Engineer: A tryptophan sits among hydrophobic strands on our target, an S26 family signal peptidase from Caulobacteraceae.

The target sequence is: MTRSLALGATLAGALLMWAPVDIPLPTLLVWNASASAPIGLYRVDPVSPARVGDRVVTDHPPQVADLLAMRGYLPLGVPLIKTVAAVAPARVCRSGETVSIDGTPVAEAKRADRLGRPLPAWSGCRILAADEVFLLTADVADSLDGRYFGPSAKRAIRGVAHPIHVRERRP

The starting nanobody is: QLQLVESGGGLVQAGGSMRLSCAASGSISRYIMGWHRQAPGKQRELVAAIGGGDTAYDDSVKGRFTISRDNTKNTVYLQMNSLKVEDTAVYYCARGQRPYTMDIAYWGQGTQVTVSS

The two are predicted to dock like this:
């Protein structure tokens, strides 16, 4: 343990070989304050692969981050919790406002936000690449997710979110 | 620059109680606050966390420890009951560096808690 890391590592070197395994690498916590998932505290597992149905914490690509900041939808820098609705090789499509996965309609997009400002749109179909996921929280009508931005890169996922203490969503 | 100052530590007999406080020099209201501890020869470990009114605890302290916060005083507390010798550690207050997330934190200097048998 100590010896091989003596070359410049003083504080970090003591930990990794005998640390309890029930806390992997950094412990990531997220406090979800938005309606796209139950409000409360989540533990984030950065290692497990995300599967359909999992909740994930994502970073925003620059275009999404710019929109959120410009419109004030969420506090700056807050990661979102979204649901993985599809993975490769699923086919995701948007025709008008209707979003479908493998031919099944799953959600409707809005054309504008509450202030009448246009929301992003895409159209057509894509077969998800191995490095893509489709993030869509279909049962939340106001969720800013893949219905507006299309597929996301897997590398934008910070990890799978597991609730620790969450409360019932309030309208 | 955010400062976190812990207080309330000391020596206590096993089975006893102790309350730790952590005063922040800035707002805590939109941040995850946490208490961590580091026993001699061990890694620093999360003990309890709080976001708004929602809390999380390490299994070893559930039912014995309670984290709470007072946003108007920018203060977070750890009430520790039924203390065990195994709870002996330096206890550190932490605030997430970004709102709503704790992956990197600001840390206090720590306060020693020693539980004697």
């Amino acid at each position: 343990m100590t010896r091989s890391l003596a070359l410049g590592a003083t504080l970090a070197g003591a930990l990794l070989m005998w640390a309890p395994v029930d806390i992997p690498l950094p412990t990531l916590l997220v406090w979800n304050a938005s309606a796209s998932a139950p409000i409360g505290l989540y533990r984030v597992d950065p290692v497990s692969p995300a599967r359909v149905g999992d909740r994930v914490v994502t970073d925003h690509p620059p275009q999404v981050a710019d929109l959120l900041a410009m419109r004030g939808y969420l506090p700056l820098g807050v990661p979102l919790i979204k649901t993985v609705a599809a993975v490769a090789p699923a086919r995701v499509c948007r025709s008008g406002e209707t979003v479908s996965i493998d031919g099944t309609p799953v959600a409707e997009a809005k054309r504008a936000d509450r202030l009448g400002r246009p929301l992003p749109a895409w159209s057509g179909c894509r077969i998800l690449a191995a490095d893509e996921v489709f993030l869509l929280t279909a049962d939340v009508a106001d969720s800013l997710d893949g219905r507006y931005f299309g597929p996301s890169a897997k590398r934008a996922i910070r990890g799978v979110a597991h609730p620790i203490h969450v409360r019932e969503r309030r309208p | 620059q955010l400062q976190l100052v812990e207080s309330g530590g000391g020596l206590v007999q096993a089975g006893g109680s102790m309350r730790l406080s952590c005063a922040a020099s800035g707002s805590i209201s939109r941040y995850i606050m946490g208490w961590h501890r580091q026993a001699p020869g061990k890694q620093r470990e999360l003990v309890a966390a709080i976001g708004g009114g929602d809390t999380a605890y390490d299994d070893s302290v559930k039912g014995r420890f309670t984290i709470s916060r007072d946003n108007t005083k920018n203060t977070v507390y750890l009430q520790m009951n039924s203390l065990k010798v195994e709870d002996t550690a330096v206890y550190y207050c932490a605030r997430g560096q970004r709102p709503y997330t704790m992956d990197i934190a600001y840390w206090g200097q720590g306060t020693q808690v020693t539980v004697s048998s």

How do they meet?

Analyst: Structures and binding changes alike are computed here, with nothing measured. With each chain numbered sequentially, that tryptophan is target Trp31. Binder Ile32 and Tyr100 rest against it, while binder Tyr100 and Met102 form backbone hydrogen bonds to target Trp31 and Leu29, respectively.

Engineer: What does the binder swap Asp54Leu do in CDR2?

Analyst: Predicted affinity falls sharply. The aspartate touches target Gly40 and forms a salt bridge with target Arg167, whereas the candidate has no reliable pose. Leucine may be too bulky and greasy for this partly polar spot.

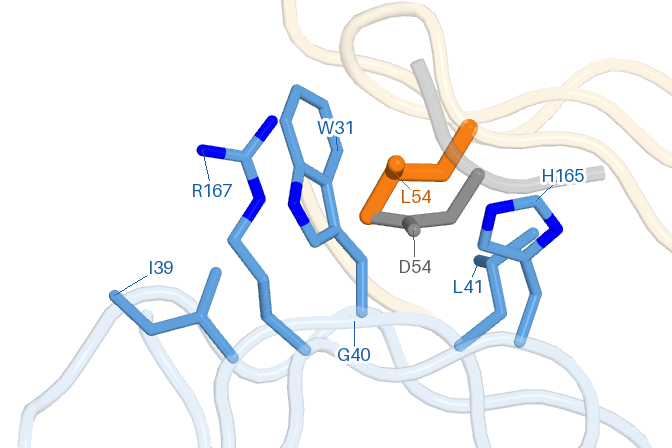
Asp54Leu is shown with the old side chain gray, the new one orange, and target residues, including Gly40 and Arg167, blue. These views use one predicted model apiece and draw its polar contacts as dashes; some don't hold up in repeat predictions, and the text doesn't count them.

Engineer: And Asp103Ile in CDR3?

Analyst: It is predicted to impair binding severely. The aspartate lies against target Leu28, which might seem to suit isoleucine, yet no convincing complex emerges. That contact doesn't explain the loss.

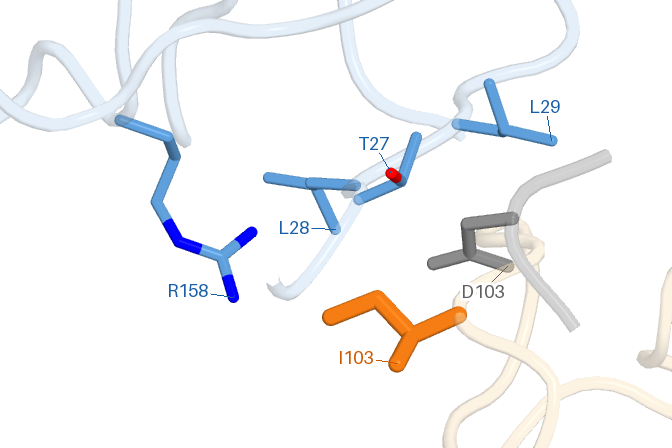
Asp103Ile appears beside target Thr27, Leu28 and Arg158.

Engineer: What about Ala56Phe, Tyr100Val and Met102Leu together?

Analyst: They are predicted to diminish binding greatly, leaving the pose uncertain. Valine may lose the tyrosine's reach across target Trp31, Ala33, Pro75 and Val78, and phenylalanine may crowd target Ile164, but the effects can't be separated.

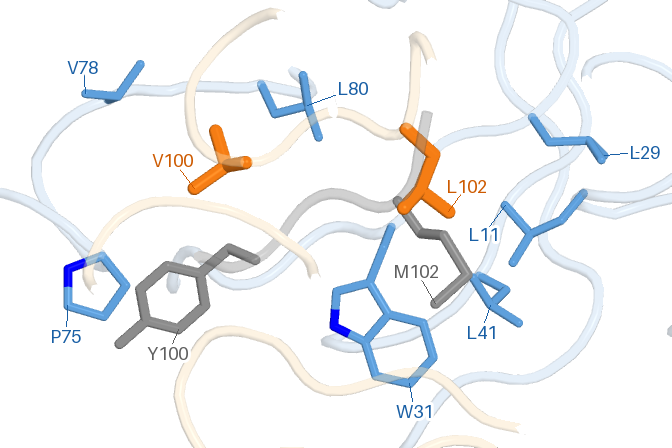
Tyr100Val and Met102Leu are drawn with target Leu29, Trp31, Pro75 and Val78.

Engineer: How do Tyr31Phe, Gly51Leu and Thr101Tyr fare, one in each CDR?

Analyst: Predicted affinity falls. Binder Leu51 meets target Trp31 and binder Tyr101 meets target Val30 and Pro79, all only grazed by the old residues, while binder Phe31 finds no stable partner. The pose shifts, and binder Ile32 loses target Leu29 and Leu41, perhaps outweighing the gains.

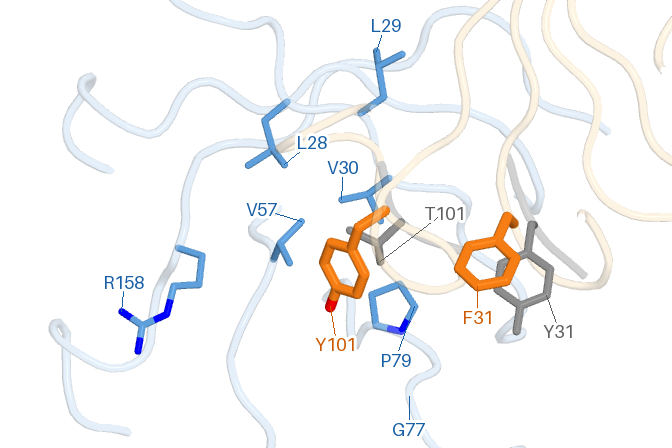
Thr101Tyr and Tyr31Phe appear with target Leu29, Val30 and Pro79.

Engineer: And Ile32Leu, Gly51Phe and Met102Leu?

Analyst: This candidate is predicted to impair binding heavily and can't be placed with confidence. In CDR1, Ile32 fits against target Leu29, Val30, Trp31 and Leu41. Leucine's different branching might spoil that fit, though either other swap could be responsible.

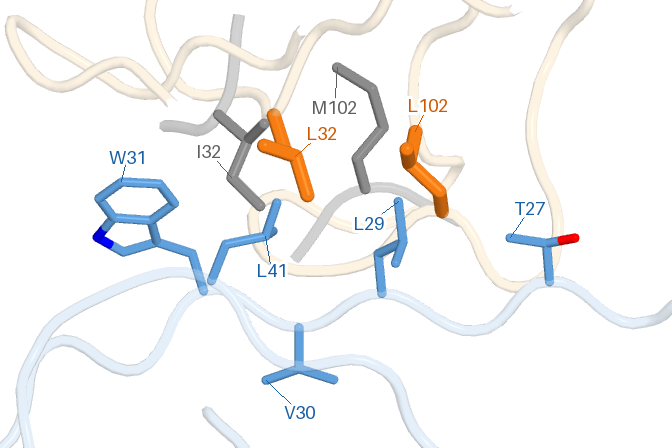
Ile32Leu and Met102Leu are shown with target Leu29, Val30, Trp31 and Leu41.

Engineer: What happens with Asp54Ser?

Analyst: It is predicted to improve binding and becomes the incumbent. Serine gives up the salt bridge, keeps target Gly40 and adds target Leu41 and His165. The pose shifts, bringing binder Trp107 against target Leu25. A small polar side chain seems to fit where leucine doesn't.

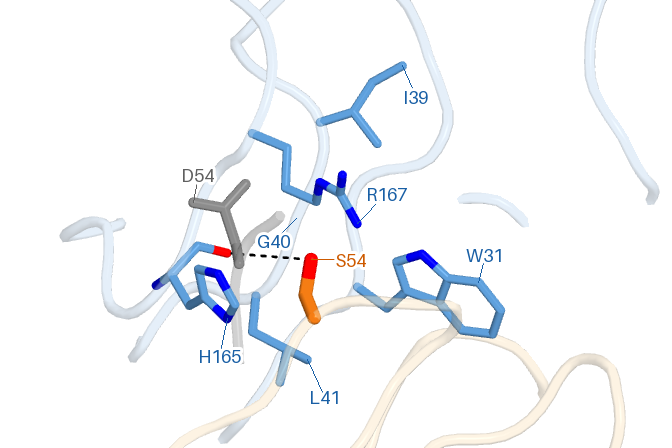
Asp54Ser appears among target Gly40, Leu41, His165 and Arg167.

Engineer: From there, what about Ser54Asp, Arg98Tyr and Met102Leu?

Analyst: Predicted affinity drops steeply, with no dependable pose. Removing binder Arg98 could ease repulsion from target Arg158, but the candidate also gives up the serine and a methionine that now touches target Leu25. Every candidate carrying Met102Leu has fared poorly, though none isolates it.

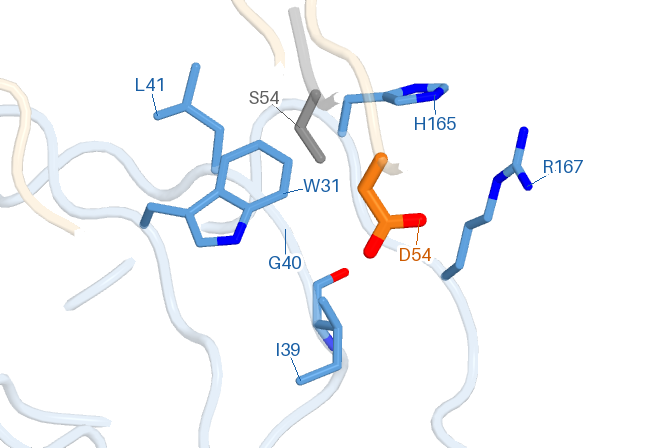
Ser54Asp is drawn with target Gly40, Leu41, His165 and Arg167.

Engineer: And Gly51Phe, Ser54Asp and Gln97Thr?

Analyst: Together they are predicted to diminish binding markedly. Binder Phe51 and Asp54 reach target Trp31 and the salt bridge returns, while position 97 still lacks a steady partner. In the shifted pose, however, binder Ile32, Ala56 and Tyr100 lose their packing against target Leu41, Ile164 and Trp31, respectively, which may cost more.

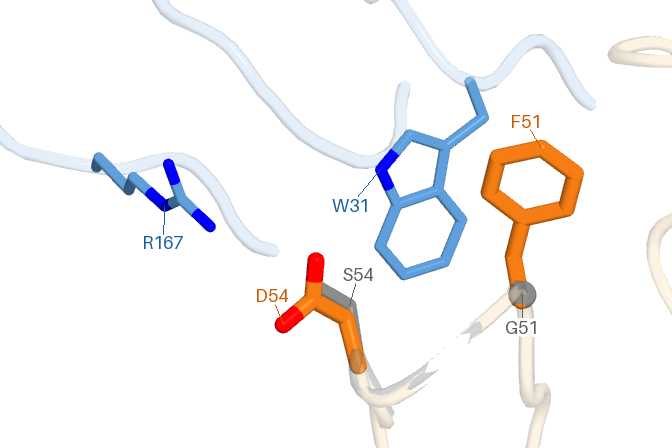
Ser54Asp and Gly51Phe appear with target Trp31 and Arg167, with the old binder overlaid on the new pose.

Engineer: And Gly51Phe, Ser54Asp and Met102Tyr?

Analyst: These are predicted to boost binding, and all three pass into the incumbent. Binder Phe51 leans on target Trp31, which glycine only brushed. Binder Asp54 hydrogen-bonds to that tryptophan and pairs with target Arg167. Binder Tyr102 lies against target Leu28 and Leu29, extending the backbone pairing to both.

As the pose adjusts, binder Gln97 meets target Leu25, binder Thr101 meets target Pro79, and binder Arg98 hydrogen-bonds to target Gly77's backbone, though some packing elsewhere is lost. The previous candidate shares two of these swaps, so the difference points to gaining Tyr102, keeping Gln97, or both.

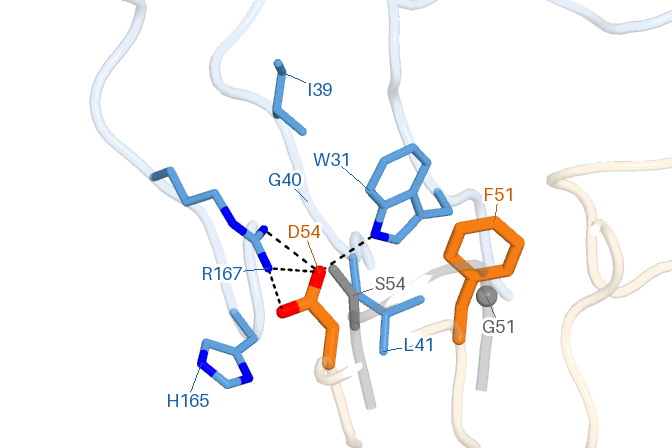
Ser54Asp and Gly51Phe are shown with target Trp31, His165 and Arg167.

Engineer: What does Asp103Lys do to this incumbent?

Analyst: Predicted affinity falls a long way. The aspartate now only skims target Leu25, Pro26 and Thr27, and lysine skims just the last. Yet the pose moves, and binder Gln97, Arg98 and Thr101 lose their new contacts. Since isoleucine also fares badly, aspartate may support CDR3's shape.

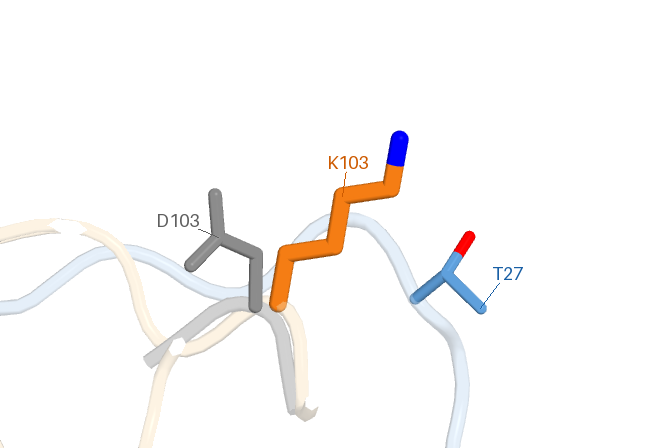
Asp103Lys appears near target Thr27, with the old binder overlaid on the new pose.

Engineer: How about Gln97Thr, Arg98Ser and Tyr102Asp?

Analyst: They are predicted to impair binding severely, and no trustworthy pose remains. Shorter side chains may fail to reach target Leu25 and Gly77, and aspartate would put a charge against target Leu28 and Leu29. Any of these could contribute.

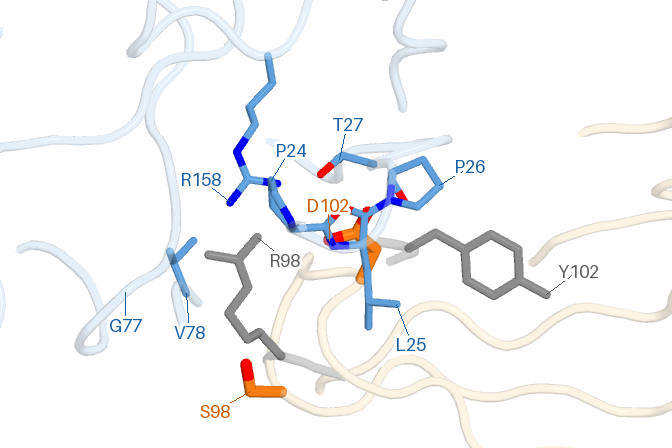
Tyr102Asp and Arg98Ser are overlaid on the earlier design's pose, with target Leu25, Thr27 and Gly77.

Engineer: And Phe51Gly, Arg98Asn and Tyr102Phe?

Analyst: Predicted affinity plunges, and the placement becomes uncertain. The candidate removes the ring against target Trp31, shortens the side chain bonded to target Gly77 and drops the tyrosine's hydroxyl. Their individual costs are unknown.

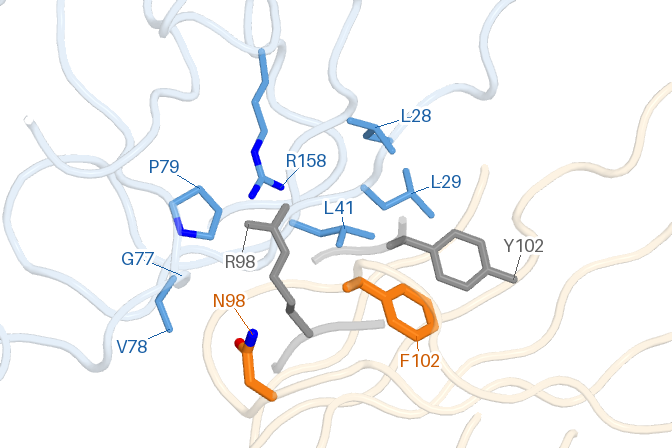
Tyr102Phe and Arg98Asn appear with target Leu28, Leu29 and Gly77.

Engineer: What about Asp54Gly alone?

Analyst: Predicted binding is about the same, so the incumbent stays. Glycine loses the hydrogen bond and salt bridge, but binder Arg98 pairs with target Asp59 and binder Ile104 meets target Leu28, possibly compensating. The bridge to target Arg167 again looks dispensable.

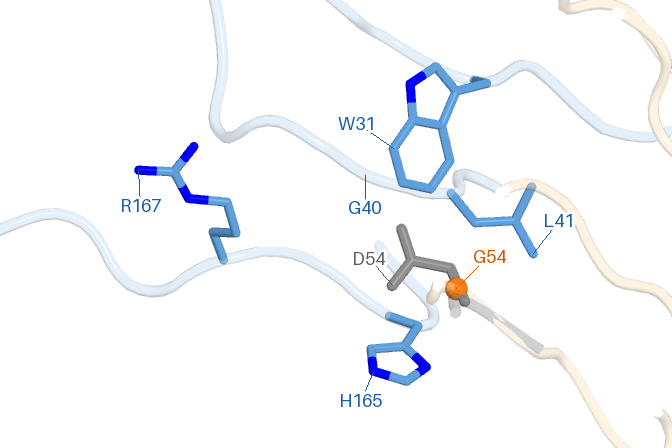
Asp54Gly is drawn with target Trp31, His165 and Arg167.

Engineer: And Thr55Ala, next door?

Analyst: Predicted affinity holds steady, and the swap isn't kept. Either residue only grazes target Leu41, Ile164 and His165. Binder Ile104 gains contact with target Leu28, to no evident benefit.

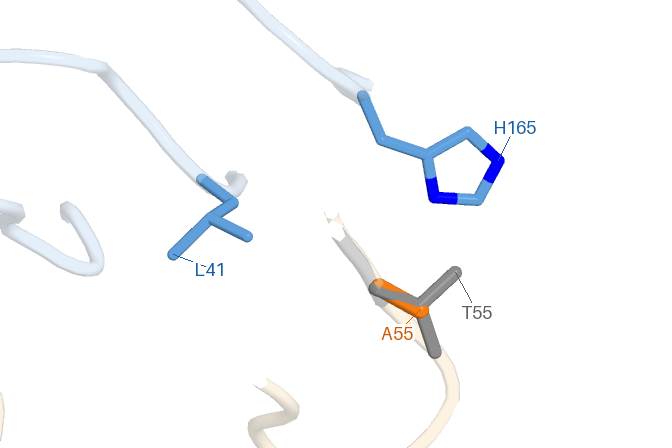
Thr55Ala appears beside target Leu41 and His165.

Engineer: What does Gly53Ala do?

Analyst: It leaves predicted binding essentially unchanged, and the incumbent stands. Both residues hardly reach target His165, so the extra methyl group probably has little to act on.

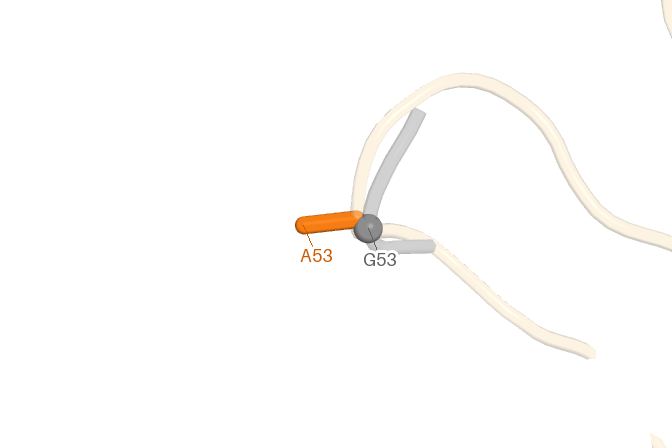
Gly53Ala is shown with no target residue near enough to draw.

Engineer: And Phe51Tyr?

Analyst: It is predicted to diminish binding greatly. Both rings rest on target Trp31, so the contacts don't explain it. The added hydroxyl might be crowded or buried without a partner.

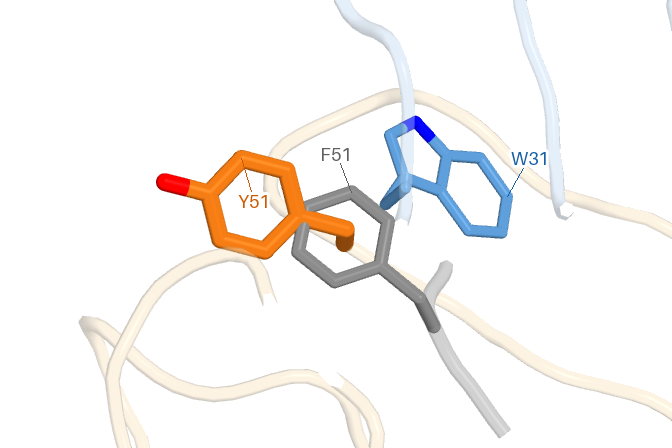
Phe51Tyr appears against target Trp31.

Engineer: Which design comes out best overall?

Analyst: The incumbent carrying Gly51Phe and Met102Tyr, with position 54 back at aspartate. It is predicted to improve binding over the start, and confidence in its modelled interface is moderate.

Its sequence is: QLQLVESGGGLVQAGGSMRLSCAASGSISRYIMGWHRQAPGKQRELVAAIFGGDTAYDDSVKGRFTISRDNTKNTVYLQMNSLKVEDTAVYYCARGQRPYTYDIAYWGQGTQVTVSS

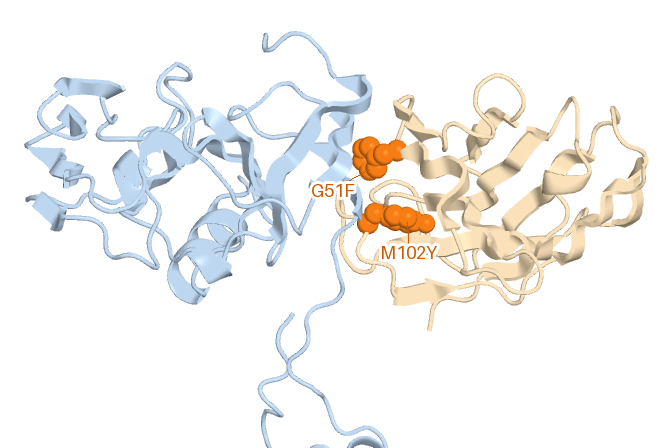
The final complex shows the target in pale blue and the binder in pale orange, with the Gly51Phe and Met102Tyr side chains as orange spheres.

Engineer: So what does this target want from a binder?

Analyst: The predictions favor hydrophobic cover for target Trp31 from binder Ile32, Phe51 and Tyr100, plus backbone pairing along target Leu28, Leu29 and Trp31 through binder Tyr100 and Tyr102. The evidence for Phe51 and Tyr102 comes from a combination, alongside binder Gln97, Arg98 and Thr101 reaching nearby target loops.

On the binder, they also favor keeping Asp103 and having a small or short polar residue at 54, while 53 and 55 tolerate alanine. They argue against leucine at 54, tyrosine at 51, and isoleucine or lysine at 103. Leucine or aspartate at 102 also looks risky, though each appears only with other swaps.